Interviewer: The target is a bacterial carboxymuconolactone decarboxylase-like domain-containing protein, or possibly one domain of it: MKKYNPRLQAAIFEVVDNQMSAGDPPETKETFERLLGEGFSKEDVKKLIGQAICVEIYCIGKYREEFDRERYIRNLRNLPKEPEE

The starting binder is a nanobody: QVQLQESGGGLVQAGGSLRLSCAASGGTFSRYTMGWFRQAPGKEREFVAASQRLFSQTYYADSVRGRFTISRDNAKNTVYLEMNSLKPEDTAVYYCAAASDLNLFVRAPDAYDFWGQGTQVTVSS

Predicted starting complex, target first:
């Protein structure tokens, strides 16, 4: 599902940063702050949120779905548990 | 394939405003990430703004943030660039581009599959 690639990781981190800056979805910043409070580093929090982003990318590509906001938010709330389709 | 056609360019005084439009035909517009790029004479094509489909996010080059606004109207298959507080440095040919809704590399021209012919924007002192 997820592949390590510095260019891809940087792009995913930019998505996380843009979501937090825009406040949309608001749960991204809430999750970021929660996971920091649980002791994860800022970089590790972005990697964890990035896993939920990758599920959405995978589902859109494989199943030709639309972005599923409810699934994304559910996966964010369950981090650090591995996101589910 | 997607065909893109820009319009709305022209000559405007510094401090003025323009609204560019890019009409798309063919393909499913609502599934594309749409971007605006520009190229001034003697310079490389540079990123201006993008409307990323995947998470409904917008991105801006630092040089235009706060002055330009990208928006889209999926019913009209059209993306817009509202340009305010224009400067002579904004003078360029402006290009509309489209990429897959899976495109994460919104600032990179090589990530875009389809390009318009461009519209000239000239900002006089």
């Amino acid at each position: 599902m997820k592949k390590y690639n510095p260019r891809l990781q940087a792009a995913i981190f930019e998505v996380v940063d843009n979501q937090m800056s825009a406040g949309d979805p608001p749960e991204t910043k809430e999750t970021f702050e929660r996971l920091l409070g649980e002791g994860f580093s800022k970089e590790d929090v972005k990697k964890l949120i990035g896993q939920a982003i990758c599920v959405e990318i995978y589902c859109i590509g494989k199943y030709r779905e639309e972005f599923d906001r409810e699934r994304y938010i559910r996966n964010l709330r369950n981090l650090p548990k591995e996101p589910e389709e | 394939q997607v065909q893109l056609q820009e319009s709305g360019g022209g000559l405007v005084q510094a401090g003025g405003s323009l609204r560019l439009s890019c009409a798309a035909s063919g393909g499913t517009f609502s599934r594309y990430t749409m971007g605006w790029f520009r190229q001034a004479p003697g310079k490389e094509r540079e990123f201006v703004a993008a409307s990323q489909r995947l998470f409904s996010q917008t991105y801006y080059a630092d040089s235009v943030r706060g002055r330009f606004t990208i928006s889209r109207d999926n019913a009209k298959n059209t993306v817009y660039l509202e340009m305010n507080s224009l400067k002579p440095e904004d003078t360029a040919v402006y290009y509309c581009a489209a990429a897959s809704d899976l495109n994460l590399f919104v600032r990179a021209p090589d990530a875009y599959d389809f390009w318009g012919q461009g519209t000239q924007v000239t900002v006089s002192s």

Where do they meet?

Designer: On a mostly helical site. All structures and binding effects here are computed from modelled interfaces, not measured. Numbering runs sequentially along each chain.

In the binder's CDR2, L54 and F55 cover target V15, I53, I57, I60 and F67. In CDR3, L102 and L104 join that hydrophobic patch, and F105 lies against target R7, L8 and A11. Salt bridges link binder R31 and R53 to target E66, binder R107 to target E14, and binder D110 to target R7.

Interviewer: The first candidate has R to K at position 53, F to L at 55 and Y to W at 59. What happens?

Designer: It is predicted to improve binding and becomes the reference, the design that further replacements build on. The contacts don't readily explain why: K53 loses the bridge to target E66, L55 only grazes the hydrophobic patch, and W59 keeps target E14 but not N18. Binder R31 does gain contacts with target I60 and R64.

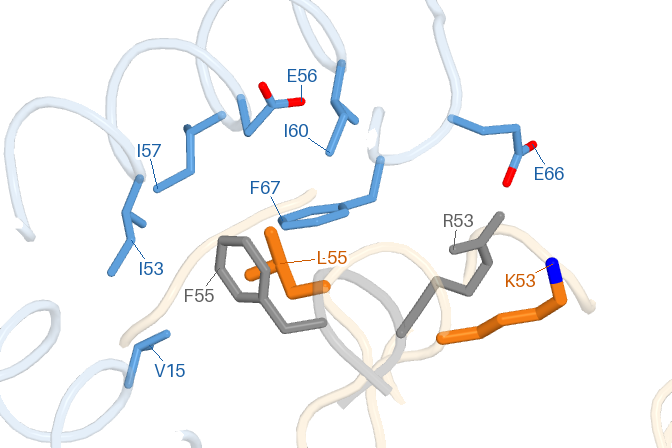
F to L at 55 and R to K at 53, with old side chains gray, new ones orange, and target residues, including V15, E66 and F67, blue. Throughout, dashed lines are the polar contacts of just the one model drawn; the description keeps to bonds found in a majority of the models.

Interviewer: What about Y to L at position 32, W to Y at 59 and L to V at 102?

Designer: Predicted binding is essentially unchanged, so the reference stays. Position 32 has no stable contact either way, and both rings at 59 rest on target E14. The shorter V102 keeps target I60 but loses I57.

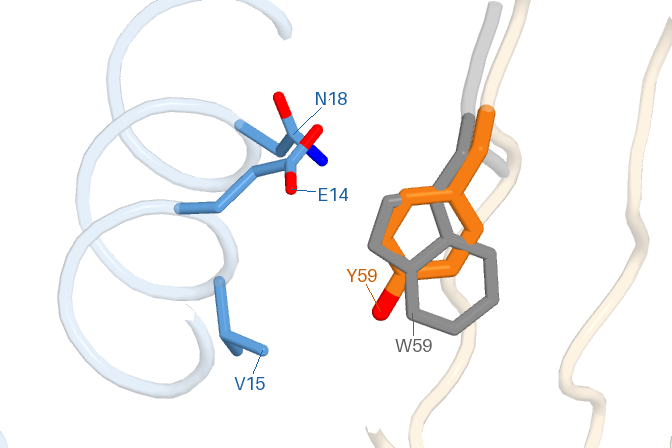
W to Y at 59, beside target E14, V15 and N18.

Interviewer: And R to P at position 31 with L to S at 54?

Designer: That pair is predicted to impair binding. Proline gives up arginine's hydrogen bond to the target I60 backbone and its packing against target R64. Small, polar S54 leaves target I60 and merely brushes F67. Either loss could matter.

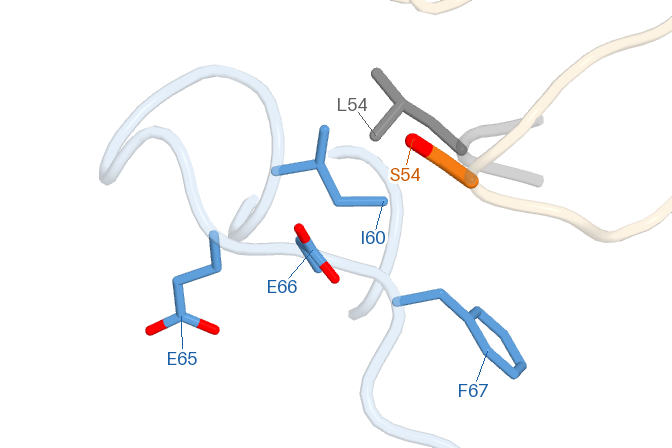
L to S at 54, near target I60 and F67.

Interviewer: How do Q to E at position 57, R to Q at 107 and A to V at 108 fare?

Designer: They are predicted to impair binding severely. In the reference, Q57 hydrogen-bonds to target N18 and R107 pairs with target E14. Adding an acid and removing a positive charge near that glutamate may be unfavorable, but the candidate has no reliable pose to confirm it.

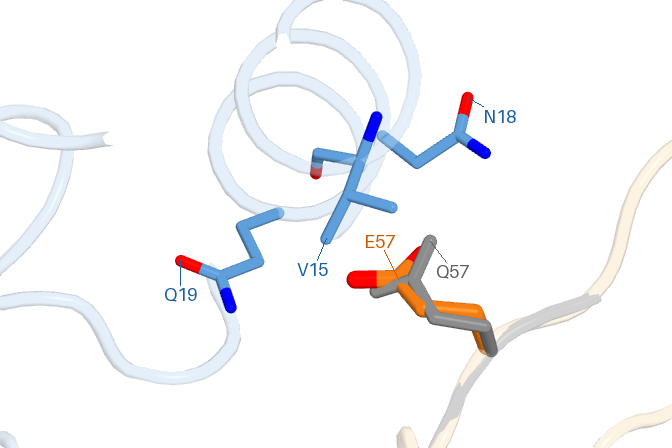
Q to E at 57, overlaid on the reference pose, with target V15, N18 and Q19.

Interviewer: Take L to V at position 55, L to A at 102 and R to D at 107.

Designer: Predicted binding is greatly impaired, and the nanobody's placement is uncertain. Two leucines near target I57 and I60 shrink, while the partner of target E14 becomes an acid. Charge repulsion is plausible, though its share can't be separated.

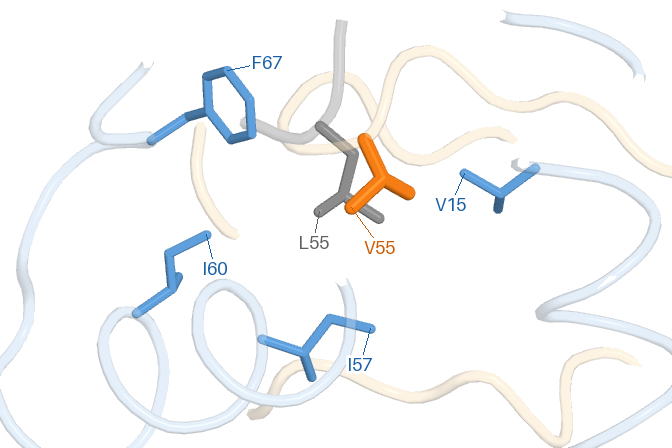
L to V at 55, among target V15, I57, I60 and F67.

Interviewer: What of L to I at position 104, F to H at 105 and R to K at 107?

Designer: Together they are predicted to impair binding sharply, leaving no trustworthy pose. The reference's L104 sits against target A11, I12 and I57, and F105 against R7, L8 and A11. The more polar histidine may suit that largely nonpolar surface poorly.

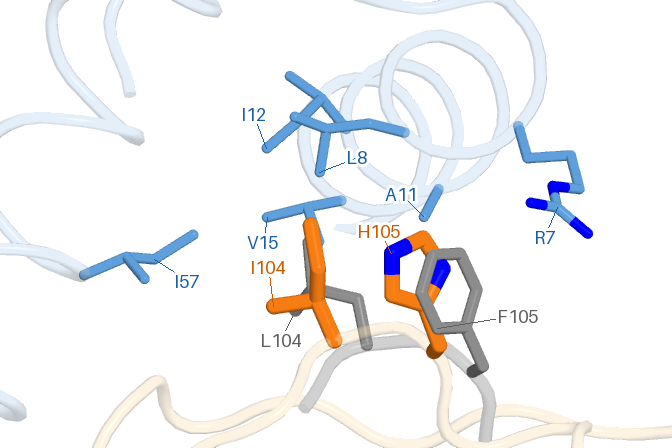
L to I at 104 and F to H at 105, with target R7, L8, A11 and I12.

Interviewer: And R to L at position 31 with L to P at 55?

Designer: A large impairment of binding is predicted. Leucine cannot supply arginine's side-chain hydrogen bond to target I60. L55 touches the target only lightly, but proline restricts the backbone and might reshape CDR2. With the pose unresolved, both are inferences.

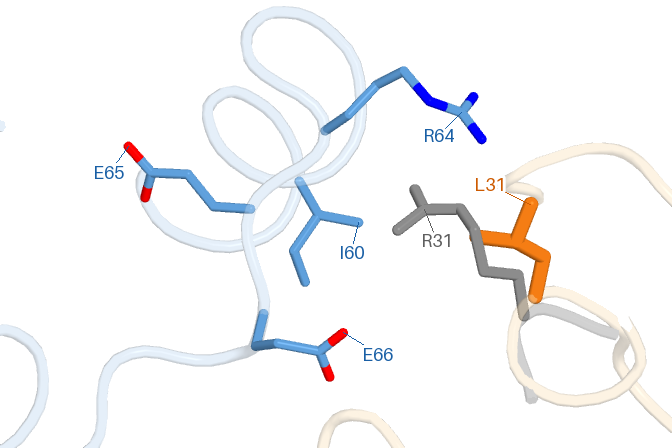
R to L at 31, overlaid on the reference pose, with target I60, R64 and E66.

Interviewer: What follows from L to Y at position 54, Q to R at 57 and L to F at 102?

Designer: These are predicted to impair binding heavily. Each enlarges a side chain already touching the target, the leucines at I60 and the glutamine at V15 and N18. Crowding is possible, but no dependable new contacts emerge.

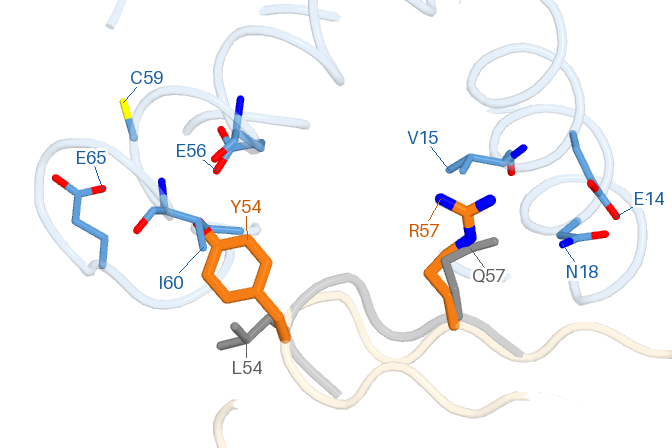
Q to R at 57 and L to Y at 54, overlaid on the reference pose, with target V15, N18 and I60.

Interviewer: How about L to W at position 54 and W to H at 59?

Designer: The prediction is strongly impaired binding, without a settled pose. Tryptophan may be too bulky where leucine meets target I60, and histidine offers target E14 a smaller ring to lean on.

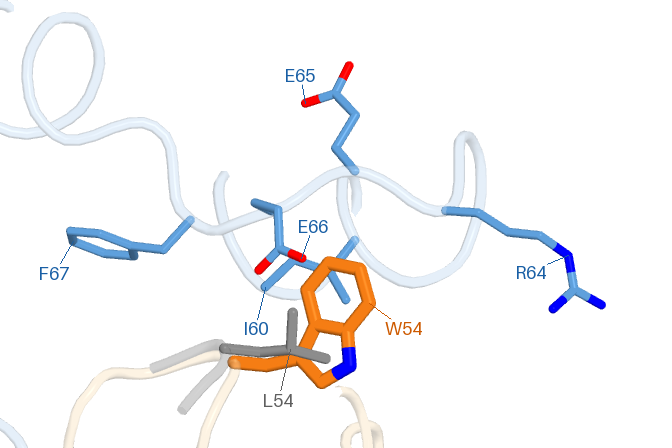
L to W at 54, near target I60, R64 and F67.

Interviewer: Consider L to Q at position 54, L to M at 104 and A to V at 108.

Designer: This candidate is predicted to impair binding greatly. Glutamine brings a polar amide to the contact with target I60, and flexible methionine replaces a branched side chain against target A11, I12 and I57. Either might weaken packing, although the new arrangement is unclear.

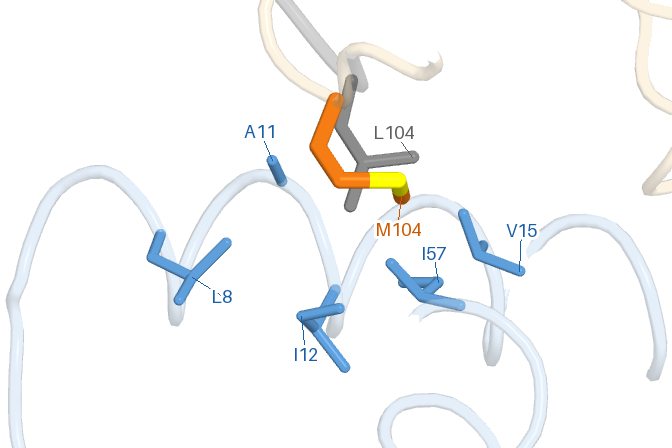
L to M at 104, among target A11, I12, V15 and I57.

Interviewer: What about R to D at position 31 and F to Y at 105?

Designer: Modelled binding is severely impaired. D31 holds none of arginine's contacts, and Y105 keeps target R7 and L8 but loses A11. Binder L104 also loses target I12, so the added hydroxyl may shift this stretch of CDR3.

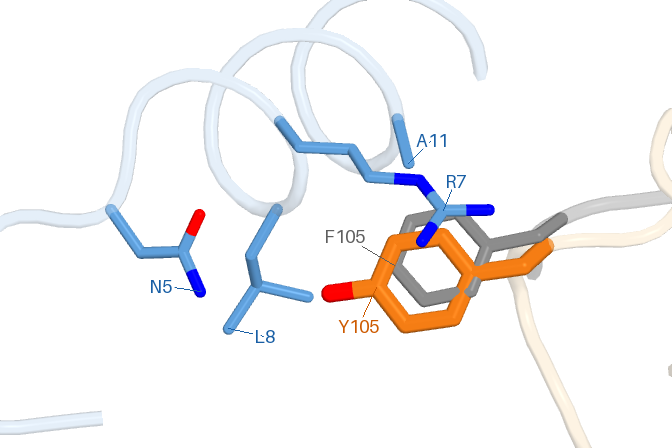
F to Y at 105, beside target R7, L8 and A11.

Interviewer: And R to M at position 31, L to F at 104 and A to V at 108?

Designer: They are predicted to impair binding by a wide margin, with no reliable placement. Methionine lacks arginine's hydrogen-bond donors, and a rigid ring may not fit leucine's space by target A11 and I12. V108 recurs in impaired candidates, but never alone.

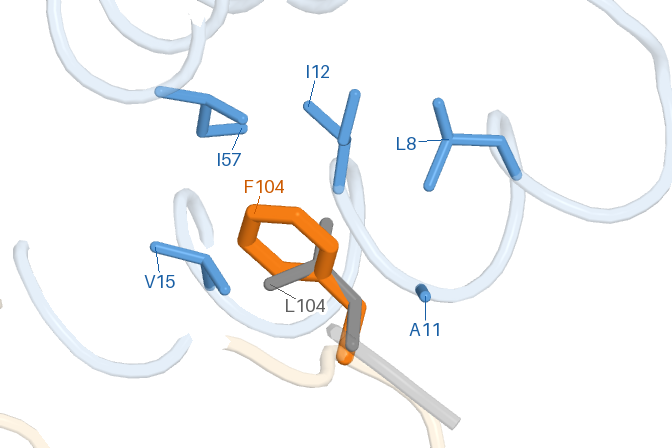
L to F at 104, among target A11, I12, V15 and I57.

Interviewer: Suppose we have L to G at position 55, W to Y at 59 and L to Y at 102.

Designer: Binding is predicted to be sharply impaired, and the pose is uncertain. Y59 appears in an earlier neutral candidate, so suspicion falls on glycine loosening CDR2 or tyrosine crowding leucine's place against target I57 and I60.

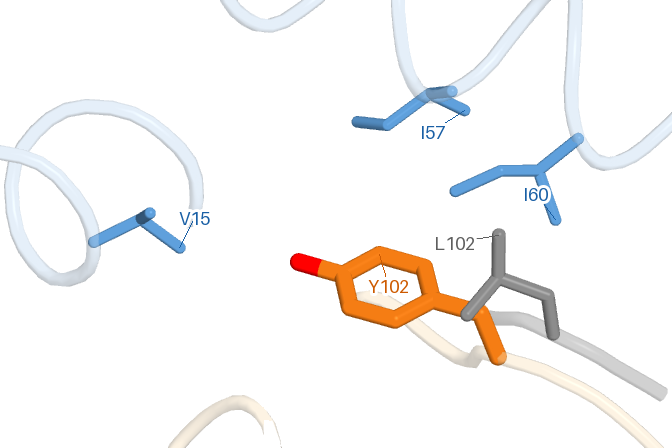
L to Y at 102, overlaid on the reference pose, with target V15, I57 and I60.

Interviewer: What comes of F to G at position 105, R to K at 107 and A to G at 108?

Designer: The set is predicted to impair binding strongly. K107 preserves the salt bridge to target E14, but G105 loses all the ring's packing on target R7, L8 and A11, and G108 loses a faint touch on R7. The missing ring is the likeliest cause, perhaps alongside a floppier loop.

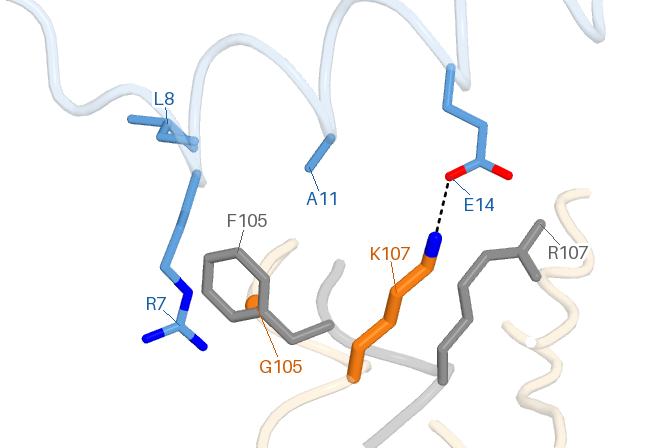
F to G at 105 and R to K at 107, with target R7, L8, A11 and E14.

Interviewer: How about L to I at position 104, R to T at 107 and D to E at 110?

Designer: This is predicted to improve binding and becomes the reference. I104 keeps leucine's contacts and adds target V15. T107 hydrogen-bonds to target E14 in place of the salt bridge. E110, a carbon longer, bridges to target R7, which D110 in the outgoing reference does not steadily reach.

Binder L55 also settles against target V15 and F67, while binder R31 loses its hydrogen bond and packing. No single replacement can claim the gain, but position 107 evidently needn't be positive.

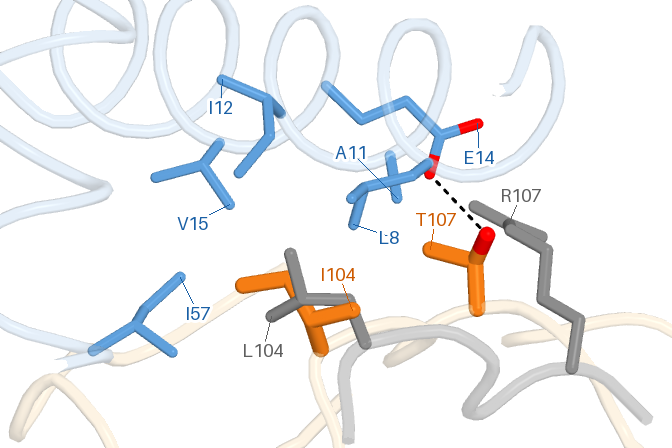
L to I at 104 and R to T at 107, with target A11, I12, E14 and V15.

Interviewer: From there, what about L to N at position 55, T to V at 58 and F to L at 105?

Designer: They are predicted to impair binding severely, with no credible pose. Asparagine is polar where leucine meets target V15 and F67, and position 105 loses its ring. T58 bonds to target N18 through its backbone, so that contact says little about valine.

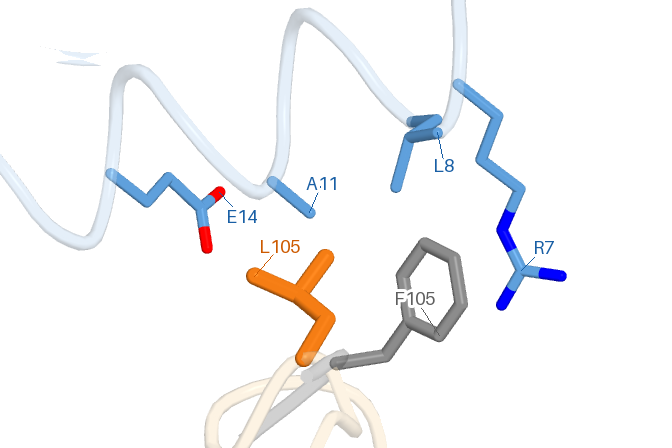
F to L at 105, overlaid on the reference pose, with target R7, L8 and A11.

Interviewer: And S to L at position 56 with L to D at 102?

Designer: The pair is predicted to improve binding and is carried forward as the reference. L56 packs against target F67, which serine only skims, while D102 gives up leucine's contacts with target I60 and G61. The new hydrophobic contact may outweigh that loss, though neither replacement appears alone.

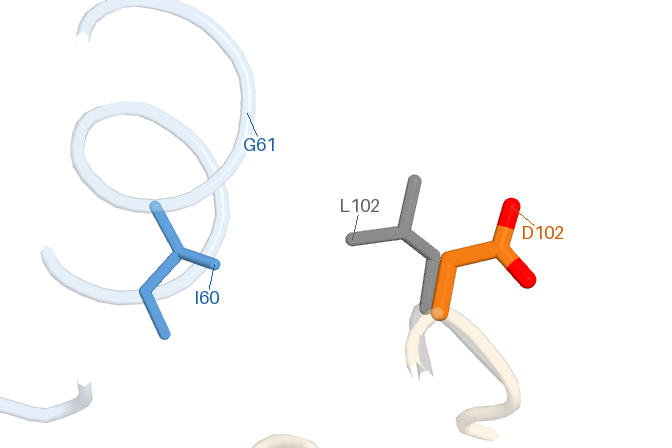
L to D at 102, near target I60 and G61.

Interviewer: What of L to R at position 54 and L to Q at 55?

Designer: Predicted binding is greatly impaired, so the reference stands. The leucines cover target I60, V15 and F67, and charged or polar groups are probably costly to bury there. The candidate's own contacts are too uncertain to read.

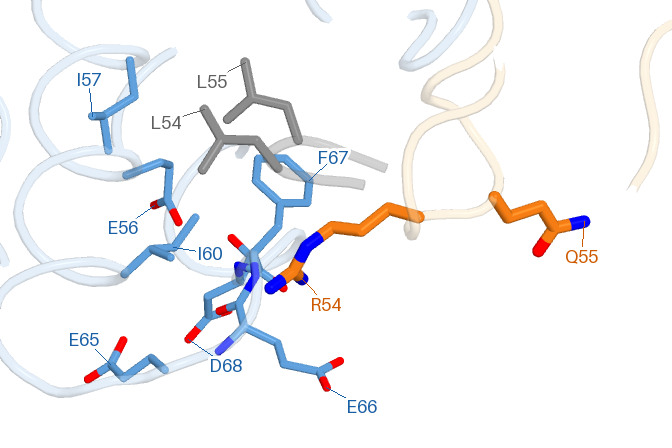
L to R at 54 and L to Q at 55, overlaid on the reference pose, with target I57, I60 and F67.

Interviewer: Which design is best overall?

Designer: The one carrying K53, L55, L56, W59, D102, I104, T107 and E110, which is predicted to improve binding greatly over the start and has a confidently modelled interface: QVQLQESGGGLVQAGGSLRLSCAASGGTFSRYTMGWFRQAPGKEREFVAASQKLLLQTWYADSVRGRFTISRDNAKNTVYLEMNSLKPEDTAVYYCAAASDDNIFVTAPEAYDFWGQGTQVTVSS

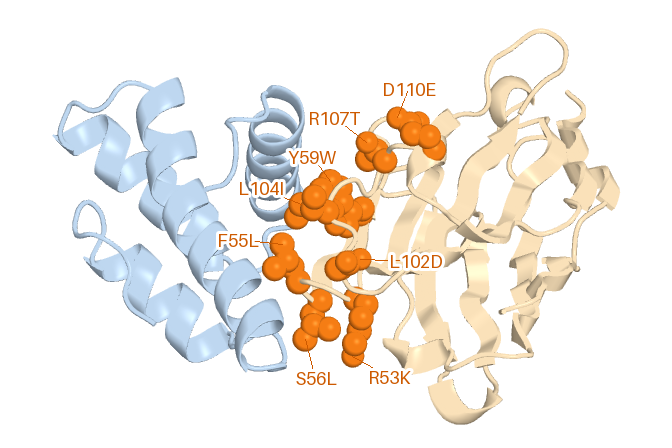
The final complex, with the target pale blue, the binder pale orange and side chains that differ from the start as orange spheres.

Interviewer: So what does this target want from a binder?

Designer: The predictions favor medium-sized aliphatic side chains on its hydrophobic patch: binder L54 on target I60, L55 on V15 and F67, L56 on F67, and I104 on A11, I12, V15 and I57. Aromatic rings flank them, with binder F105 on target R7, L8 and A11, and W59 on E14, V15 and N18.

Around that core, they favor a hydrogen-bonding partner for target E14 at 107 and an acid long enough to reach target R7 at 110. Binder Q57 rests on target Q19, and the T58 backbone bonds to target N18. The starting contacts at binder positions 31, 53 and 102 appear dispensable.

They disfavor candidates that put polar residues at 54 or 55, large rings at 54 or 104, or an acid at 107, and every candidate here that replaces F105. Since the replacements always come in groups, each of these preferences is an inference.